The target is a SLAP domain-containing protein from Bacillaceae.

Target sequence: MQKLLYEPTWDKALSDKDRTLINRVFLETKASTNNKIEFSKIREAFNHKGELLVMVLIHNSTKVEFVFKEEMLHYVENDIVIAAHVFTLPSLISEPGTSMPWTFIFPVETLRSMPALNNGKLEFAIN

Starting minibinder sequence: MKKYTKEEADLIIDLYSEYAAEHGLDAEMYLDKFEGMTKNEAANWILKNFGKEIKEYYKKRLQ

This is the structural model for those sequences.
Amino acid sequence: MQKLLYEPTWDKALSDKDRTLINRVFLETKASTNNKIEFSKIREAFNHKGELLVMVLIHNSTKVEFVFKEEMLHYVENDIVIAAHVFTLPSLISEPGTSMPWTFIFPVETLRSMPALNNGKLEFAIN
Amino acid sequence: MKKYTKEEADLIIDLYSEYAAEHGLDAEMYLDKFEGMTKNEAANWILKNFGKEIKEYYKKRLQ
């Protein structure tokens, strides 16, 4: 059974409002049993540096840990790749059978066009 | 609760924001924890709850 897991810093830092939102997205999307790493978008925004923030649940429905090592991710709106960035995140460990929130930060220079921040999704790049 | 100058509180908040980003949290956008707090209140909360972690994070970067 898929479990919602918070990284320890998240566990300390989240407001009750944020926890409620994250839990709701988890309950809506936890039925995924595709034996792969998948993303469910929670929200996107810009920070004060103009970087694109994409907060997702990382669903690991596999039997093994997953760690991002030189993983190209795409932020996509309406089948258009808006941003592409390579992520190496050694302290982010996605445990088997867990869903975990994380915010992926796309630097300004990785934006290919201006996002509308509407119906966006995060995907692994396909080679 | 300690009273910080504006500059001190801003620094504490900035240090927390950088620490939090390393853990996949953008404290400016996704954490309602500070909603309704003054900068001084936020700075006090940060140091109480993350002071040790922030100190260790920056100490490690200096090595």

All structures and outcomes here are computed rather than measured, so real binding may differ.

## Mutant 1

In the starting design, our first baseline, Ala21 grazes target Ile105 and Glu28 hydrogen-bonds to target His48. Should glutamate in place of Ala21 and methionine in place of Glu28 go into the next design round?

Result: Optional; predicted binding seems unaffected. Glu21 finds no lasting partner, while Met28 rests against target Arg43 and Ala45. The new packing may offset the loss of hydrogen bonds to target His48 and Asn47.

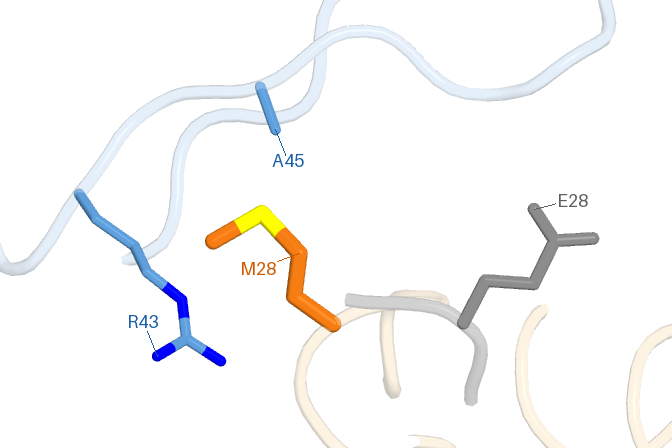
Methionine in place of Glu28 near target Arg43 and Ala45, with the old binder overlaid on the new pose (old side chain gray, new orange, target blue). These views use one predicted model apiece and draw its polar contacts as dashes; a bond that most other predictions lack is treated as absent in the text.

## Mutant 2

Binder His23 hydrogen-bonds to target Glu7 and Thr9, and Phe50 lies against target Thr9, Lys12 and Ala13. Is a mutant with valine in place of His23 and tyrosine in place of Phe50 worth synthesizing for tighter binding?

Result: No, it is predicted to bind worse. No reliable pose emerges to explain why, though both edits may disturb the fit around target Thr9.

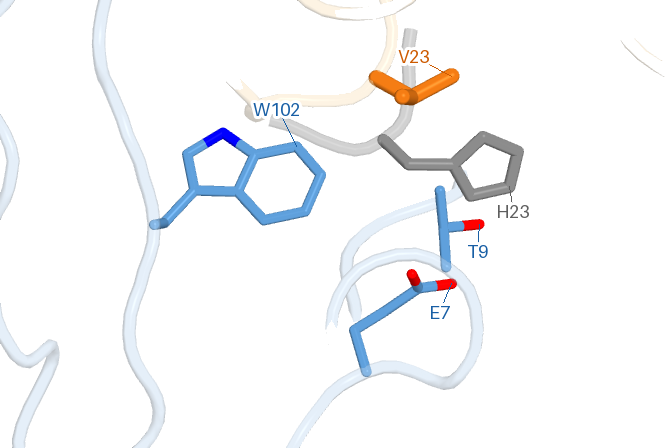
Valine in place of His23, with target Glu7, Thr9 and Trp102.

## Mutant 3

In the binder's first helix, Glu22 brushes target Trp102, while His23 bonds to target Glu7 and Thr9. With phenylalanine in place of Glu22 and isoleucine in place of His23, would the binder hold on more firmly?

Result: No, about as firmly as the baseline, by prediction. Phe22 only skims target Ile105, and Ile23 keeps a backbone hydrogen bond to target Trp10. The binder shifts, and a new salt bridge from its Asp26 to target Arg43 may help compensate for lost bonds.

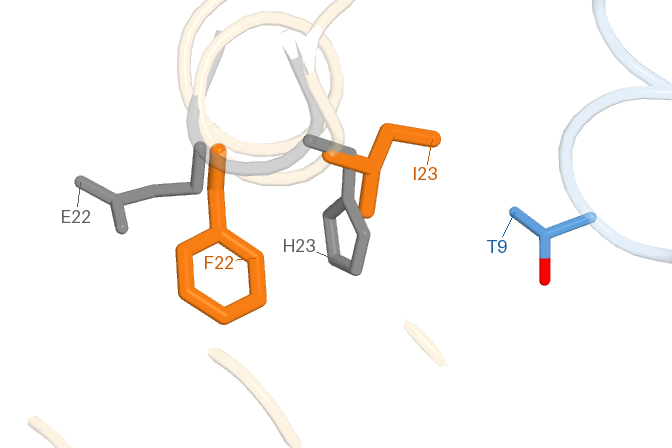
Isoleucine in place of His23 and phenylalanine in place of Glu22, with target Thr9 and the old binder overlaid on the new pose.

## Mutant 4

Binder Tyr16 lightly touches target Ala13, and Phe50, in the third helix, covers target Thr9, Lys12 and Ala13. What would you expect from arginine in place of Tyr16 and alanine in place of Phe50?

Result: Expect weaker binding, likely. The complex cannot be modelled with confidence. Alanine plausibly leaves a gap where the ring sits, but the arginine could also be responsible.

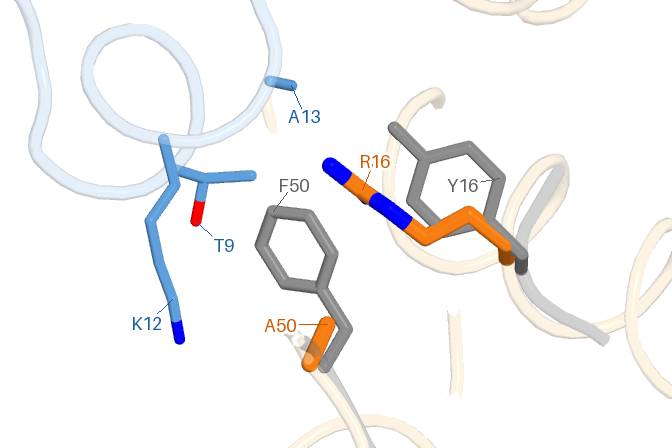
Alanine in place of Phe50 and arginine in place of Tyr16, overlaid on the baseline pose with target Thr9, Lys12 and Ala13.

## Mutant 5

Gly24, in the loop after the binder's first helix, bonds backbone to backbone with target Thr103. Would you estimate that isoleucine in place of Gly24 strengthens, weakens or preserves binding?

Result: Preserves it, by this prediction. The binder moves, and Ile24 settles against target Thr9 and Trp10. Binder His23 loses its bonds to target Glu7 and Thr9, while Glu22 gains a salt bridge to target Lys49, apparently an even trade.

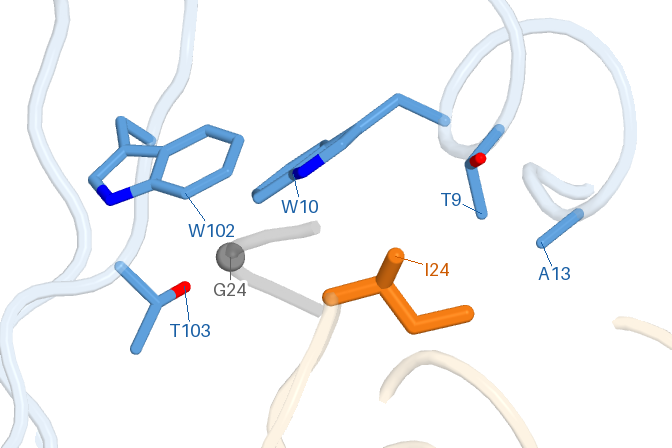
Isoleucine in place of Gly24, with target Thr9, Trp10, Ala13, Trp102 and Thr103.

## Mutant 6

Binder His23 bonds to target Glu7 and Thr9, whereas binder Lys55 has no lasting target contact. Is glutamine in place of His23, together with glutamate in place of Lys55, favourable or unfavourable?

Result: Neither; the prediction looks neutral. Gln23 still lies against target Thr9 and keeps the backbone bond to target Trp10, while Glu55 stays unengaged. The histidine's side-chain hydrogen bonds therefore seem dispensable.

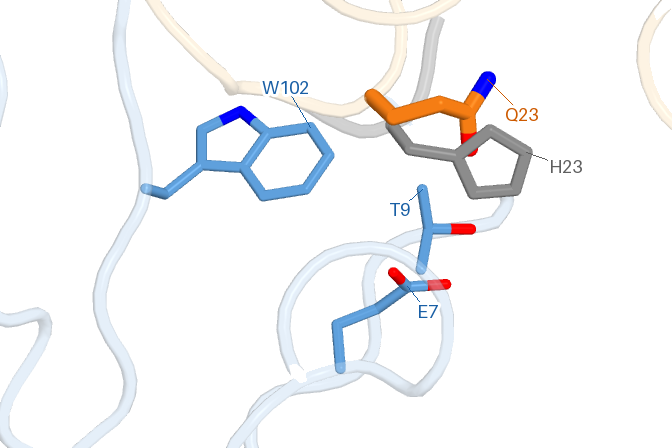
Glutamine in place of His23, with target Glu7, Thr9 and Trp102.

## Mutant 7

In the binder's loop, Gly24 bonds to target Thr103 and Leu25 nestles against target Thr9 and Trp10. Should tyrosine in place of Gly24 and valine in place of Leu25 go into the next round?

Result: No; they are predicted to undermine binding. The pose is uncertain. Tyrosine may crowd the loop, or the shorter valine may fall short of target Trp10.

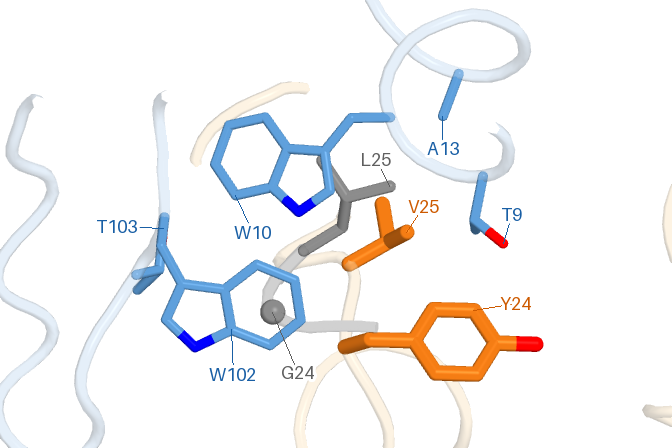
Tyrosine in place of Gly24 and valine in place of Leu25, with target Thr9, Trp10 and Thr103.

## Mutant 8

Binder Leu25 contacts target Thr9 and Trp10, while Leu31, in the second helix, just reaches target Asp18. Is phenylalanine in place of both leucines worth synthesizing for tighter binding?

Result: Probably not; computed binding looks unchanged. Phe25 meets target Trp10, Ala13 and Leu14, and Phe31 meets target Lys17 and Asp18. Binder Phe50 loses touch with target Ala13, which may cancel any gain.

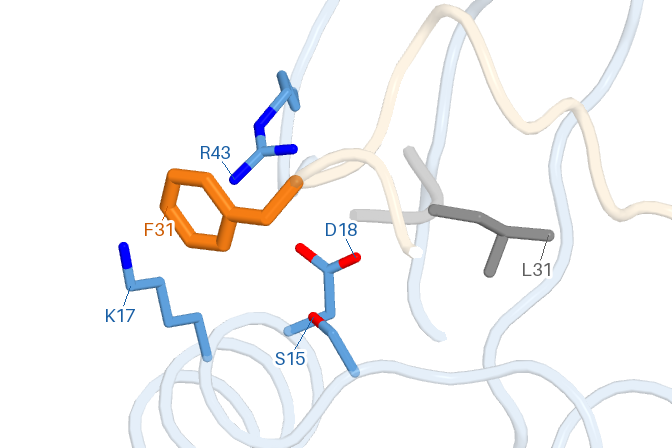
Phenylalanine in place of Leu31 near target Lys17 and Asp18, with the old binder overlaid on the new pose.

## Mutant 9

Met29, in the binder's second helix, leans on target Arg43 and Leu53. With histidine in place of Met29, would the binder grip more firmly?

Result: No, the modelled grip is about the same. His29 contacts target Ala45, Phe46, Asn47 and Leu53 and hydrogen-bonds to the Phe46 backbone. The cost of taking a polar ring out of water may absorb the benefit.

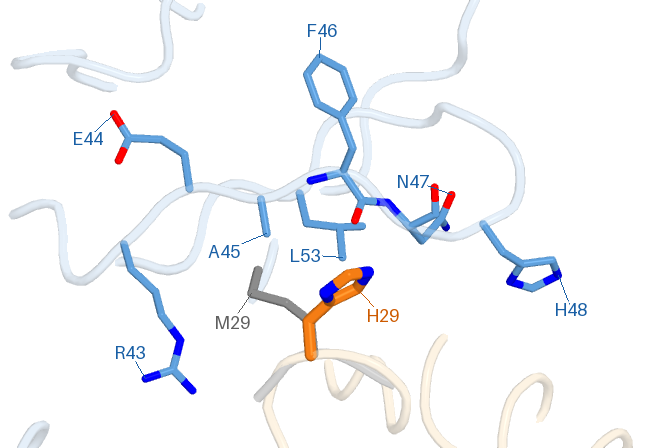
Histidine in place of Met29, with target Arg43 through His48 and Leu53.

## Mutant 10

Binder Leu25 extends from the loop onto target Thr9 and Trp10. What would you expect from proline in place of Leu25?

Result: Expect weaker binding, likely. No dependable pose is found. Proline restricts the backbone, lacks an amide hydrogen and has less reach than leucine, any of which could spoil the loop's fit.

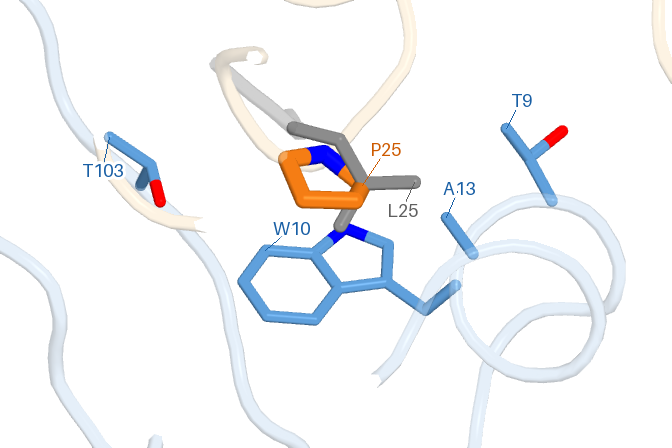
Proline in place of Leu25, with target Thr9, Trp10, Ala13 and Thr103.

## Mutant 11

Binder Leu25 sits on target Thr9 and Trp10, and Leu31 grazes target Asp18. Do isoleucine in place of Leu25 and lysine in place of Leu31 strengthen, weaken or preserve binding?

Result: They preserve it, by this computed estimate. Ile25 keeps both partners, and Lys31 makes no persistent contact. Isoleucine seems an adequate hydrophobic substitute, and position 31 looks peripheral.

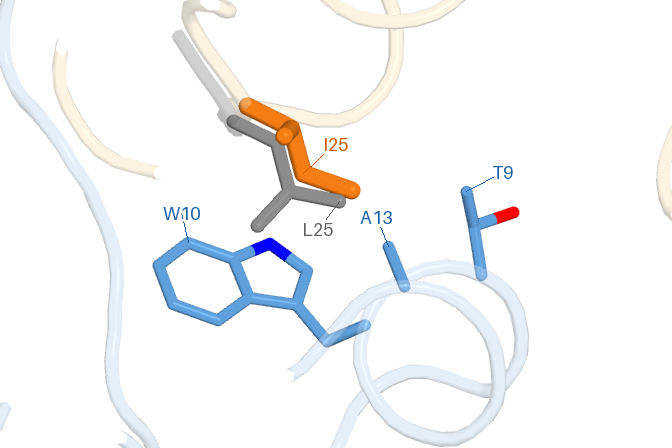
Isoleucine in place of Leu25, with target Thr9, Trp10 and Ala13.

## Mutant 12

Lys33, in the binder's second helix, rests on target Ser15. Is tryptophan in place of Lys33 favourable or unfavourable?

Result: Neither; it is predicted to be neutral. Trp33 finds no stable partner, while binder Asp32 picks up a hydrogen bond to target Ser15. The lysine's contact appears easy to spare.

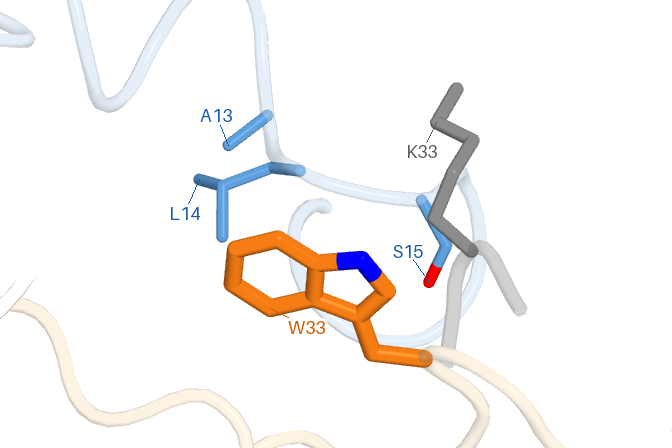
Tryptophan in place of Lys33, with target Ala13, Leu14 and Ser15.

## Mutant 13

Binder Asp26 hydrogen-bonds to target Asn47 and touches target Leu53. Binder Asp32 forms a salt bridge with target Lys17 and lies near target Asp18. Should serine in place of Asp26 and asparagine in place of Asp32 go into the next round?

Result: Yes; predicted binding improves greatly, and this mutant becomes the baseline. Asn32 hydrogen-bonds to target Asp18, Ser26 only brushes target Leu53, and binder Met29 reaches target Trp10. Relieving repulsion between two aspartates plausibly outweighs the lost salt bridges to target Lys17 and Lys12, though neither edit is tested alone.

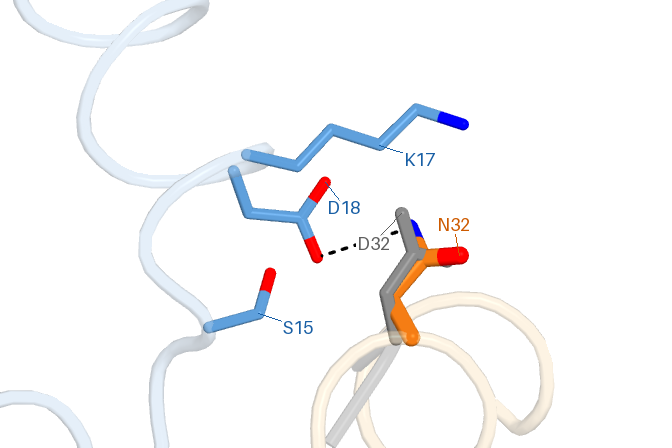
Asparagine in place of Asp32, with target Ser15, Lys17 and Asp18.

## Mutant 14

In the new baseline, Tyr16 skims target Ala13 and Asn32 bonds to target Asp18. Is isoleucine in place of both Tyr16 and Asn32 worth synthesizing for tighter binding?

Result: No, it is predicted to bind far worse. The binder has no convincing placement. Isoleucine's side chain cannot hydrogen-bond to target Asp18, a plausible cause, although losing Tyr16 might also unsettle the binder's fold.

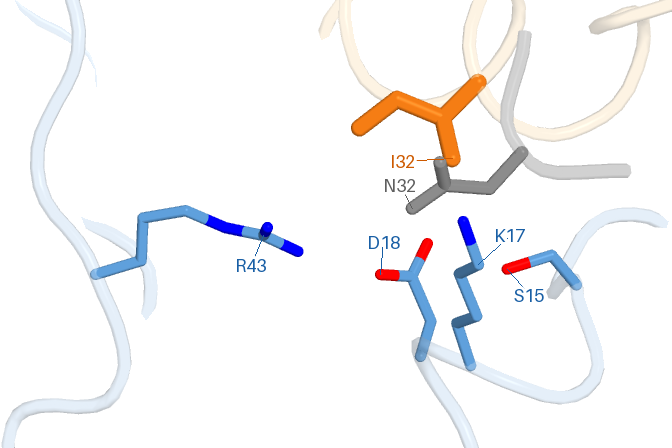
Isoleucine in place of Asn32, with target Ser15, Lys17, Asp18 and Arg43.

## Mutant 15

Binder Leu25 now rests on target Trp10, and Glu28 forms a salt bridge with target Arg43. With isoleucine in place of Leu25 and aspartate in place of Glu28, would the binder hold on more firmly?

Result: Yes, more firmly in the prediction, and both edits join the baseline. Ile25 contacts target Thr9 and Trp10. Asp28 keeps the salt bridge and adds target Ala45 and Leu53, while binder Ser26 settles against target Leu53 and Thr103. The shorter acid may draw the surfaces closer, but its effect cannot be separated from the isoleucine's.

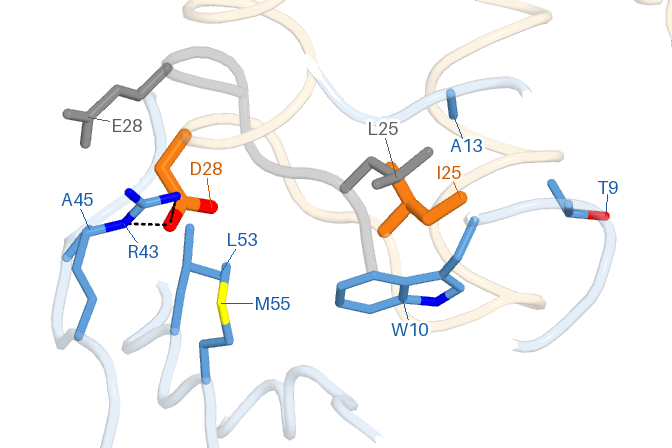
Aspartate in place of Glu28 and isoleucine in place of Leu25, with target Thr9, Trp10, Arg43, Ala45 and Leu53.

## Mutant 16

Binder Ile25 fits against target Thr9 and Trp10, and Asn32 bonds to target Asp18. What would you expect from tryptophan in place of Ile25 and glutamate in place of Asn32?

Result: Expect much weaker binding. Trp25 hydrogen-bonds to target Thr9 and touches target Trp10 and Ala13, but binder Tyr19 and His23 lose their bonds to that threonine. Glu32 pairs with target Lys17 and gives up the bond to target Asp18. Both the bulky ring and the restored negative charge may contribute.

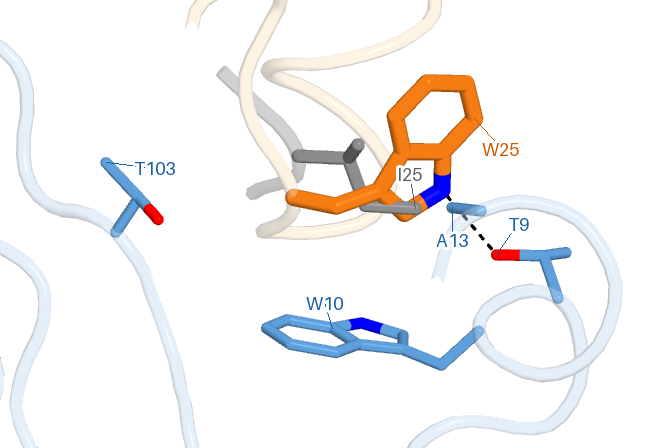
Tryptophan in place of Ile25, with target Thr9, Trp10, Ala13 and Thr103.

## Mutant 17

Ala27, at the start of the binder's second helix, scarcely reaches target Asn47 and Leu53. Does glutamate in place of Ala27 strengthen, weaken or preserve binding?

Result: Strengthens it, by this prediction, and the edit is kept. Glu27 lies along target Asn47 and His48, hydrogen-bonding to the histidine's backbone and side chain. Binder Glu35 also gains a salt bridge to target Lys17. The longer, polar side chain probably engages partners that alanine cannot.

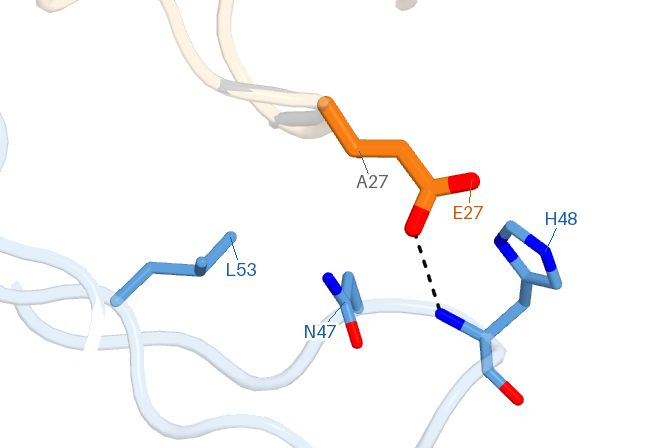
Glutamate in place of Ala27, with target Asn47, His48 and Leu53.

## What this target wants

The best design carries Ile25, Ser26, Glu27, Asp28 and Asn32, from mutants 13, 15 and 17. It is predicted to bind far better than the start, with a confidently modelled interface.

Final sequence: MKKYTKEEADLIIDLYSEYAAEHGISEDMYLNKFEGMTKNEAANWILKNFGKEIKEYYKKRLQ

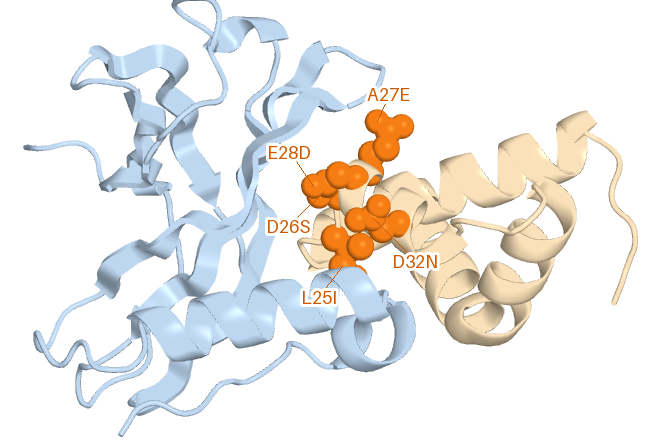
The whole final complex, with the target pale blue, the binder pale orange and side chains that differ from the start as orange spheres.

The predictions favour a binder that covers the target's Thr9 to Ala13 stretch with largely hydrophobic or aromatic side chains, here Tyr19, His23, Ile25, Met29, Trp45 and Phe50. Isoleucine or leucine suits binder position 25, while positions 23, 29, 31 and 33 tolerate some variety.

Around that patch, they favour well-matched polar groups. Glutamate at binder position 27, facing target His48, has the clearest support because it is tested alone. Paired edits support a small serine at 26 beside target Leu53 and Thr103, a short acid at 28 for target Arg43, and a neutral hydrogen-bond donor at 32 for target Asp18.

The predictions argue against proline at binder position 25. Less certainly, since these edits come in pairs, they disfavour an acid or isoleucine at 32, valine or tryptophan at 25, tyrosine at 24, and replacing Tyr16 or Phe50.